Q: The target is sulfurtransferase complex subunit TusD from Buchnera aphidicola: MIYTIIVMGSIYGTENAISAFLFSSFLLKIRKNNINNIFFYCDGVLNGNKMFYIAKDEHNLIDSWYYLSKEFSINLNICSSAAYRRGVIDDDMALDLGFLHGNLHSAFKLTGLGTLVKSIFSSDRVVQF

The starting binder is: GKTKFILVTDPESFIEALEELIEEAEEDDDSDEEIIDALKELVQAIKEDGTFDYEEFIKALDQ

The two are predicted to dock like this:
Amino acid sequence: MIYTIIVMGSIYGTENAISAFLFSSFLLKIRKNNINNIFFYCDGVLNGNKMFYIAKDEHNLIDSWYYLSKEFSINLNICSSAAYRRGVIDDDMALDLGFLHGNLHSAFKLTGLGTLVKSIFSSDRVVQF
Amino acid sequence: GKTKFILVTDPESFIEALEELIEEAEEDDDSDEEIIDALKELVQAIKEDGTFDYEEFIKALDQ
């Protein structure tokens, strides 16, 4: 079964992101399941902010997303317009604004809603957290 | 089939989504029984007090 996962919450303040990560992880351990897109929208774009201070004794969910993506070859896509509105920017946007570097974590790719629409049409299930 | 949309908005809807995964895993003869047991433990933990030690479940997934 092919899934699209939509993440609407940040790594702090809600349970959306950790619940999405646990669901995705269990889903991928079950044979015949695959995720074609994990899409971060609204406050979920904050999962891509590398500037969060995460204490050494806390679970680092951003690293967890990175390792999941690497193990199963899954794209971590962040809606660019939602990211920009929330201060998550890549190096190109940072230069346009007069900064030296963006704060987007390298595990994530900025994209548009068209990518989400395409993945929904090719999926059997869409799970929104 | 048609695309199914699942909204996870609260602990009950999360339990329902996880229970669907358990059913899929139990129907697949090749599924790892340790994964099924971990899913059932996660569901039970959410049912008992709405909280759980997600580090335990992440460790189970890394095996």
């Amino acid at each position: 079964m092919i899934y699209t996962i939509i993440v609407m919450g940040s790594i702090y303040g809600t349970e959306n992101a950790i619940s999405a990560f646990l669901f995705s992880s269990f889903l991928l351990k079950i044979r015949k399941n695959n995720i074609n897109n994990i899409f971060f929208y609204c406050d979920g774009v904050l999962n891509g902010n590398k500037m969060f201070y995460i204490a050494k004794d806390e679970h680092n969910l951003i690293d967890s997303w990175y390792y999941l993506s690497k193990e199963f070859s899954i794209n971590l896509n962040i809606c660019s317009s939602a990211a920009y509105r929330r201060g998550v920017i890549d190096d190109d946007m940072a230069l346009d604004l007069g900064f030296l570097h963006g704060n987007l974590h390298s595990a994530f790719k900025l994209t548009g809603l068209g990518t989400l629409v395409k993945s929904i049409f090719s999926s059997d299930r869409v799970v929104q957290f | 089939g048609k695309t199914k949309f699942i909204l996870v908005t609260d602990p009950e809807s999360f339990i329902e989504a996880l229970e669907e995964l358990i059913e899929e895993a139990e129907e697949d003869d090749d599924s790892d029984e340790e994964i099924i047991d971990a899913l059932k433990e996660l569901v039970q933990a959410i049912k008992e007090d709405g909280t759980f030690d997600y580090e335990e479940f992440i460790k189970a997934l890394d095996q």

A: All structures and binding effects here are computed estimates that only experiments could confirm.

Q: What follows from changing the binder's K to Y at position 2 and F to E at position 14? K2 grazes target D124, while helical F14 rests against target S19, F23 and F129.

A: The pair is predicted to be severely damaging, with no reliable pose. A charge in an aromatic patch is a plausible cause, though the replacements are not separated.

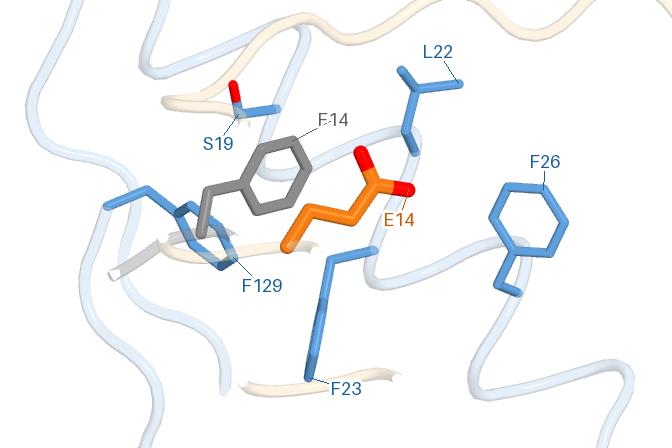
F to E at position 14, overlaid on the earlier pose near S19, F23 and F129, with the old side chain gray, the new one orange and target residues blue. Here and below, any dashes link polar atoms that lie close in one sampled model; the text follows the consensus of the predictions, so the two can differ.

Q: How about F to W at position 5 with A to L at position 38? F5, on the binder's strand, contacts target I120 and V126; helical A38 meets target F26.

A: This is predicted to be advantageous and becomes the working design. W5 keeps those contacts, reaches target I6 and hydrogen-bonds to target Q128, while L38 stays against F26. The larger side chains may fill space better, but neither earns the credit alone.

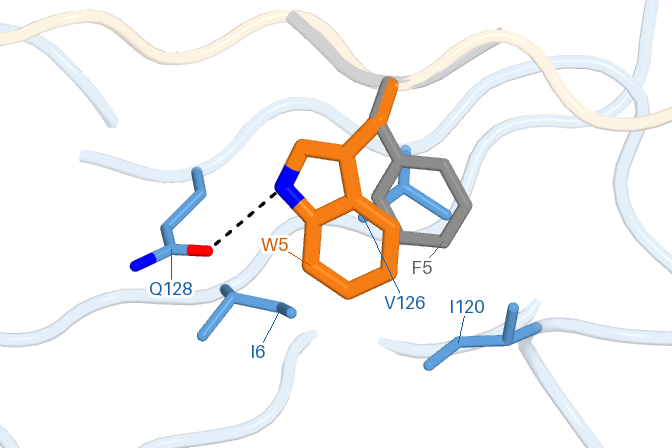
F to W at position 5, with target I6, I120, V126 and Q128.

Q: And F to N at position 14, the residue against target S19, F23 and F129?

A: Severe damage is predicted, and the binder has no convincing placement. Even an uncharged polar replacement fares badly, suggesting that this patch needs a large hydrophobic partner.

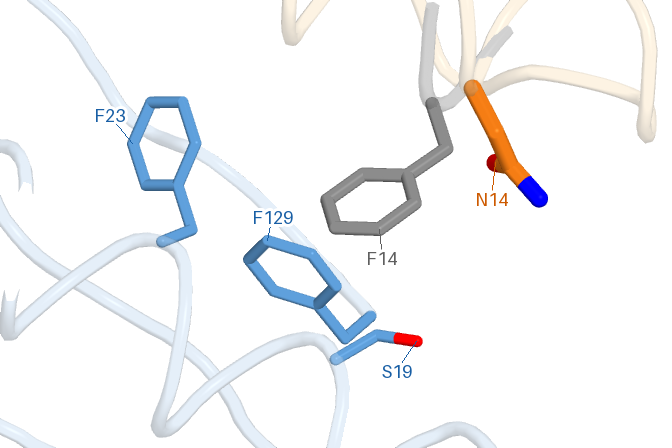
F to N at position 14, overlaid on the earlier pose near target S19, F23 and F129.

Q: Take I to W at position 6 and L to I at position 18. Binder I6 pairs its backbone with target V126 and Q128 and contacts V127; L18 brushes target F23.

A: Together they are predicted to be damaging. W6 retains those interactions and adds target R125, while I18 remains marginal, so the contacts do not explain the setback.

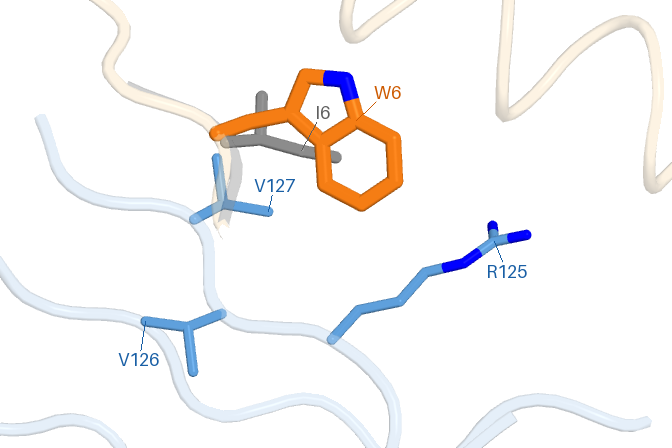
I to W at position 6, with target R125, V126 and V127.

Q: Loop residue F52 lies against target L22. What about F to Y at position 52?

A: The replacement is predicted to be advantageous and joins the working design. The ring stays on L22, and Y52 hydrogen-bonds to target S19. The added hydroxyl probably supplies a polar link without sacrificing packing.

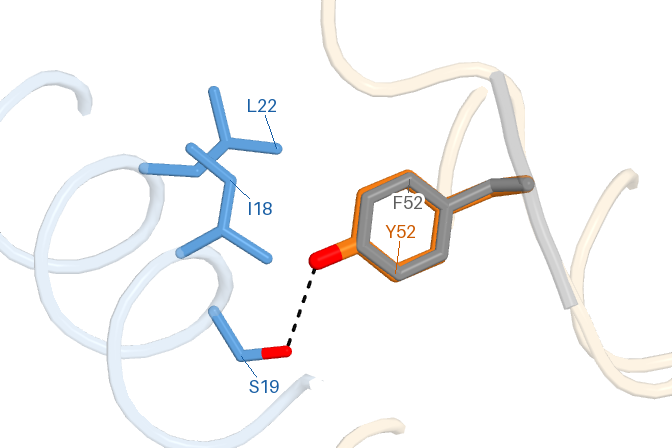
F to Y at position 52, with target I18, S19 and L22.

Q: What of E to Y at position 20 with L to F at position 21? In the first helix, E20 forms a salt bridge with target R125, and L21 nestles among target F23, F26, L27 and I30.

A: The prediction is a heavily damaging change. Y20 contacts and hydrogen-bonds to R125, but the salt bridge is gone. F21 and binder A17 both lose target F23, and binder E24 loses its bond to target N33. Despite new contacts elsewhere, lost charge pairing or crowding could be responsible.

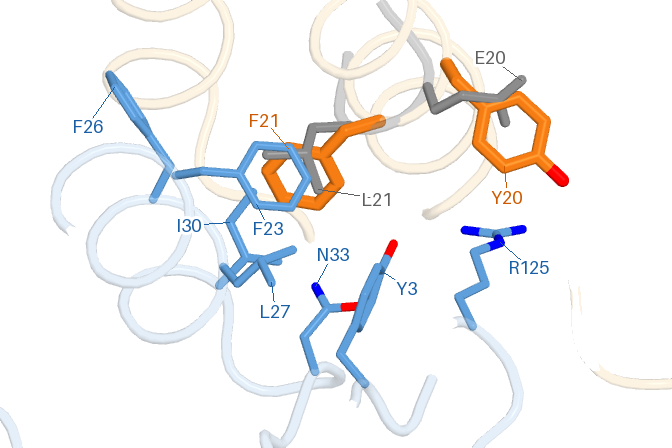
E to Y at position 20 and L to F at position 21, with target F23, F26, L27, I30 and R125.

Q: E55, in the third helix, hardly reaches target H59. Does E to Q at position 55 matter?

A: It is predicted to be tolerated, with no clear gain, so E55 stays. Q55 sits against H59; the charge here seems dispensable.

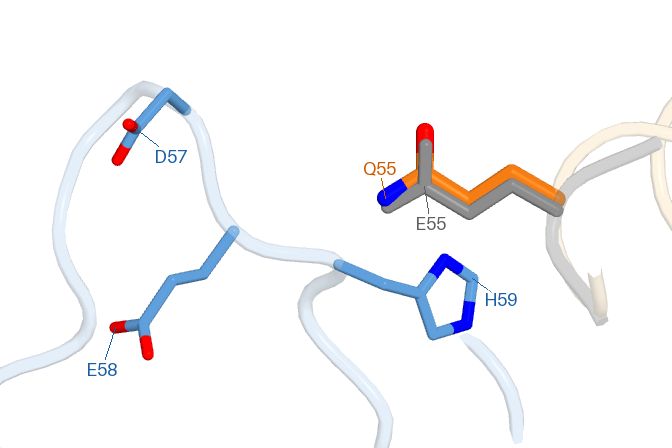
E to Q at position 55, with target D57, E58 and H59.

Q: Consider V to N at position 8 with L to P at position 61. V8 pairs its backbone with target Q128 and contacts F129. L61 touches target F26 and K29, and its backbone hydrogen-bonds to K29.

A: This design is predicted to be very damaging and lacks a dependable pose. Asparagine is a poor hydrophobic partner and proline disrupts helices, so either could be at fault.

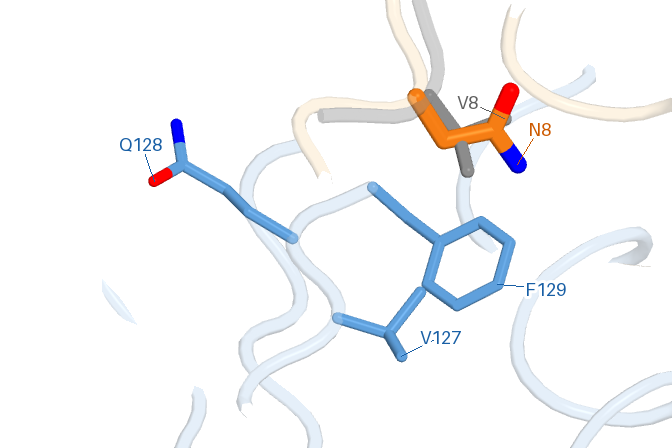
V to N at position 8, overlaid on the earlier pose near target V127, Q128 and F129.

Q: Loop residue T3 bonds to the backbone of target S123 and touches R125. How does T to N at position 3 fare?

A: The predictions find it tolerated but no better, and T3 remains. N3 bonds to the backbone of target I120 and contacts D124, apparently trading one polar attachment for another.

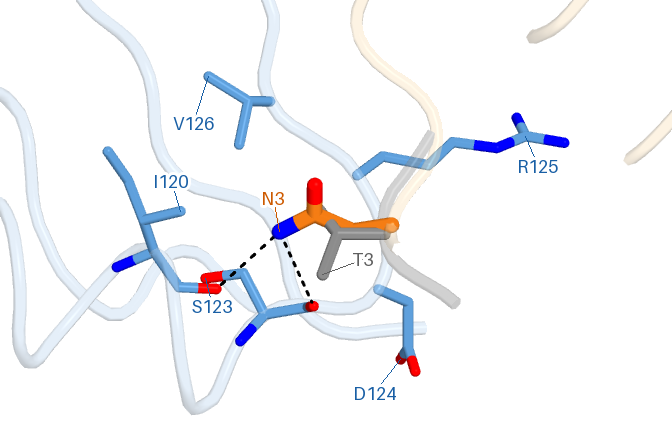
T to N at position 3, with target I120, S123, D124 and R125.

Q: What about W to M at position 5 with F to T at position 57? W5 contacts target I6, I120 and V126 and bonds to Q128; helical F57 meets target L22.

A: A damaging effect is predicted. M5 touches only V126 and Q128, without the hydrogen bond, while T57 contacts L22 and F26. Binder Y52 also loses target S19 and L22, and binder F14 loses target F23. Removing both aromatic side chains may loosen the wider interface.

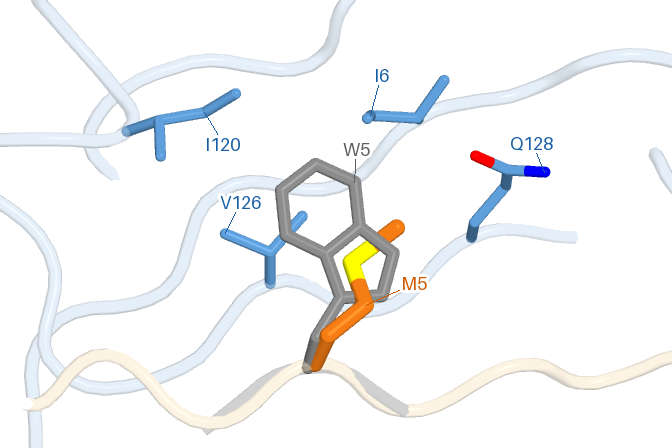
W to M at position 5, with target I6, I120, V126 and Q128.

Q: In the second helix, L42 touches target L22 and F26. And L to I at position 42?

A: It is predicted to be tolerated, leaving the working design unchanged. I42 loses L22 but keeps F26, which may be sufficient here.

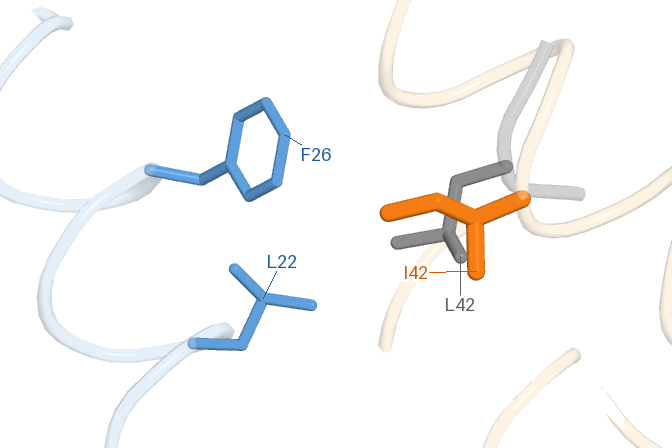
L to I at position 42, with target L22 and F26.

Q: What happens with E to K at position 20, the salt-bridge partner of target R125?

A: The replacement is predicted to be severely damaging, and no trustworthy pose emerges. Lysine probably turns attraction to the arginine into repulsion.

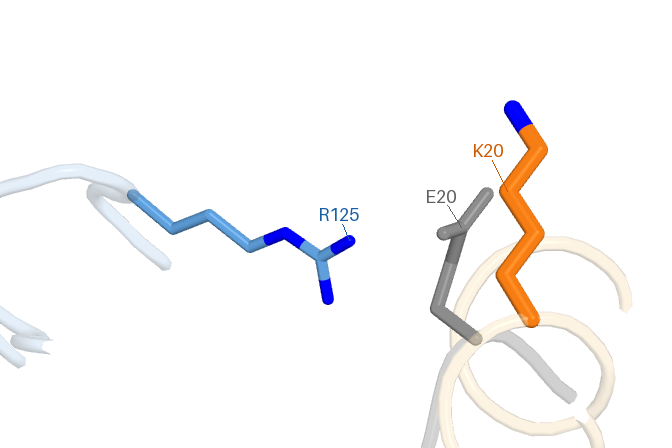
E to K at position 20, overlaid on the earlier pose near target R125.

Q: Suppose A to F at position 17 accompanies L to Y at position 61. A17 faces target F23, and L61 contacts target F26 and K29.

A: That combination is predicted to be highly damaging, with the placement left uncertain. A ring may not fit where alanine sits, but the tyrosine could also contribute.

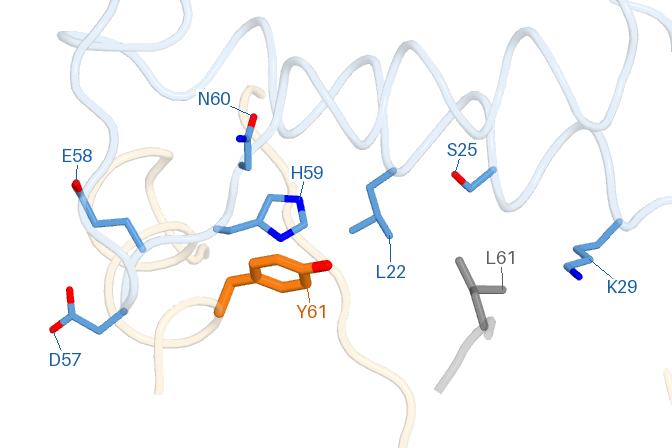
L to Y at position 61, overlaid on the earlier pose near target L22, S25, K29 and H59.

Q: What does L to F at position 21 do alone, where leucine meets target F23, F26, L27 and I30?

A: Even alone, it is predicted to be severely damaging. F21 keeps the others but loses F23, as does binder A17, and the salt bridge from binder E20 to target R125 breaks. The rigid ring probably displaces the helix, which could also account for the result with Y20.

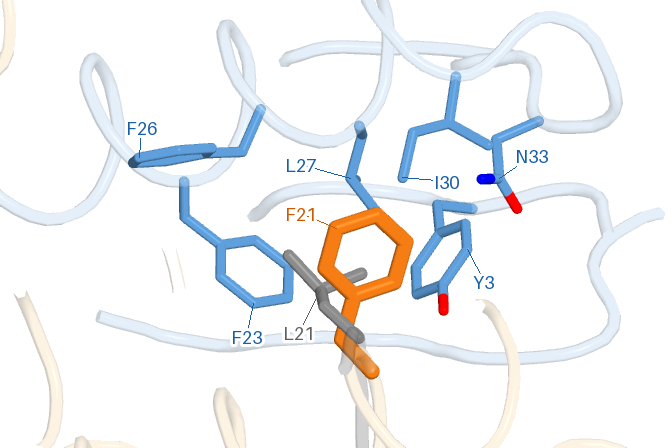
L to F at position 21, with target F23, F26, L27 and I30.

Q: Helical E24 hydrogen-bonds to target Y3 and N33 and forms a salt bridge with R125. How about E to D at position 24?

A: This one is predicted to be advantageous, and the working design takes it up. D24 preserves those bonds and nestles against target M1 and N33. Binder L21 gains target Y3, and binder D28 bonds to the backbone of target K32. The shorter acid may let the helix settle closer.

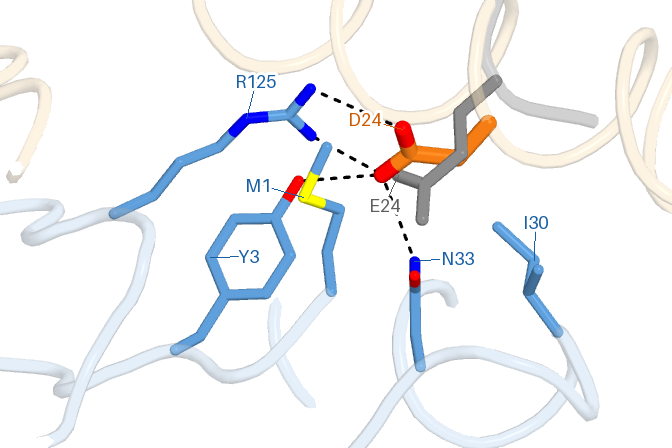
E to D at position 24, with target M1, Y3, N33 and R125.

Q: And K to R at position 2, which only skims target D124?

A: The predicted effect is neutral: it is tolerated but not retained. R2 is equally peripheral and keeps the charge, likely explaining the similarity.

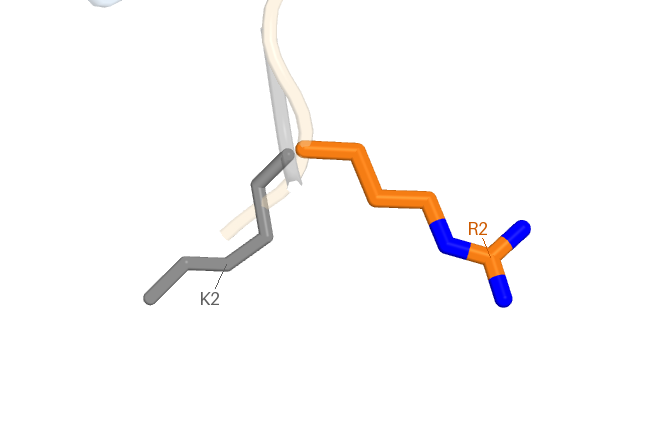
K to R at position 2, with no target residue close enough to be drawn.

Q: Loop residue D30 brushes target R31. What comes of D to R at position 30?

A: It is predicted to be damaging. R30 only grazes target R31 and K32, and binder L21 loses target Y3. Positive charge near that basic loop may be unfavorable even without close contact.

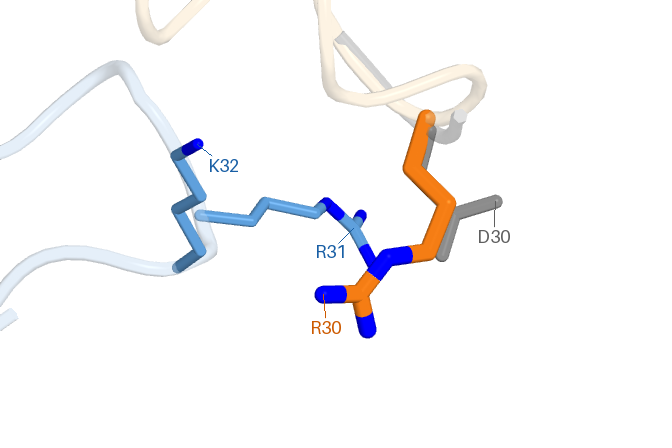
D to R at position 30, with target R31 and K32.

Q: What about I to A at position 6 with L to I at position 21? Binder I6 pairs its backbone with target V126 and Q128; L21 contacts target Y3, F23, F26, L27 and I30.

A: The pair is predicted to be damaging. A6 preserves the backbone pairing, but I21 keeps only F23 and L27, and binder D24 loses its bonds to target Y3 and N33. Isoleucine's branching may fit poorly, though alanine's share is unresolved.

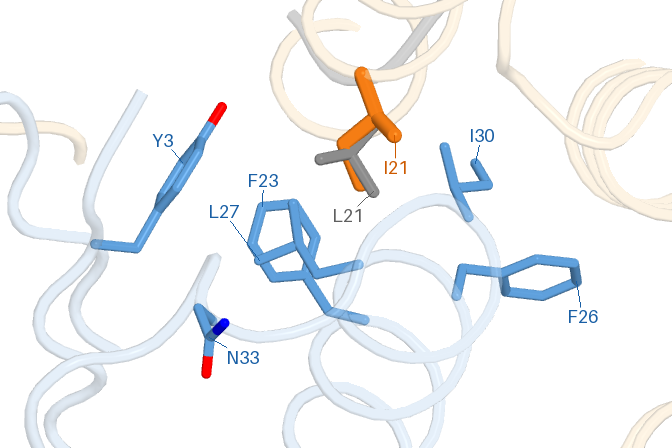
L to I at position 21, with target Y3, F23, F26, L27 and I30.

Q: Which design is best overall?

A: The one carrying W5, L38, Y52 and D24 is predicted to be far better than the start, with a confidently modelled interface: GKTKWILVTDPESFIEALEELIEDAEEDDDSDEEIIDLLKELVQAIKEDGTYDYEEFIKALDQ

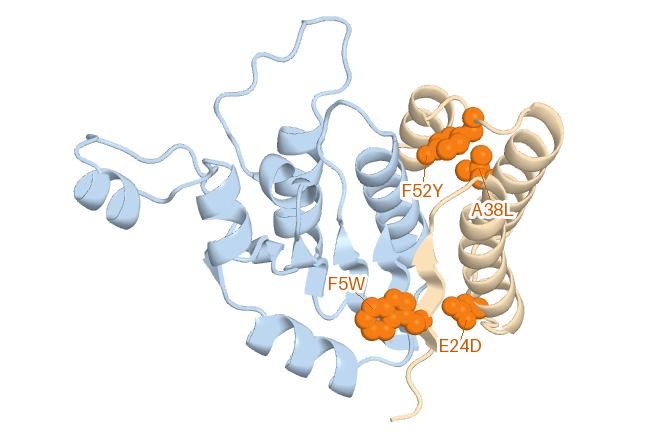
The final complex, with the target pale blue, the binder pale orange and side chains that differ from the start as orange spheres.

Q: What does this target want from a binder?

A: The predictions favor a strand whose positions 4, 6 and 8 pair with the backbone of target D124, V126 and Q128, with tryptophan at 5 adding packing and a hydrogen bond. The first helix does best with phenylalanine at 14 against target F23 and F129, leucine at 21, and acids near target R125: glutamate at 20 and the shorter aspartate at 24. Hydrophobic side chains at 38, 39, 42 and 61 cover target F26, while tyrosine at 52 links target L22 and S19.

Positions 2, 3, 42 and 55 accept conservative replacements. The predictions argue against polar residues at 14, phenylalanine at 21 and positive charge at 20 or 30. Bulk at 17, asparagine at 8 and proline or tyrosine at 61 also warrant caution, though the evidence comes only from paired replacements.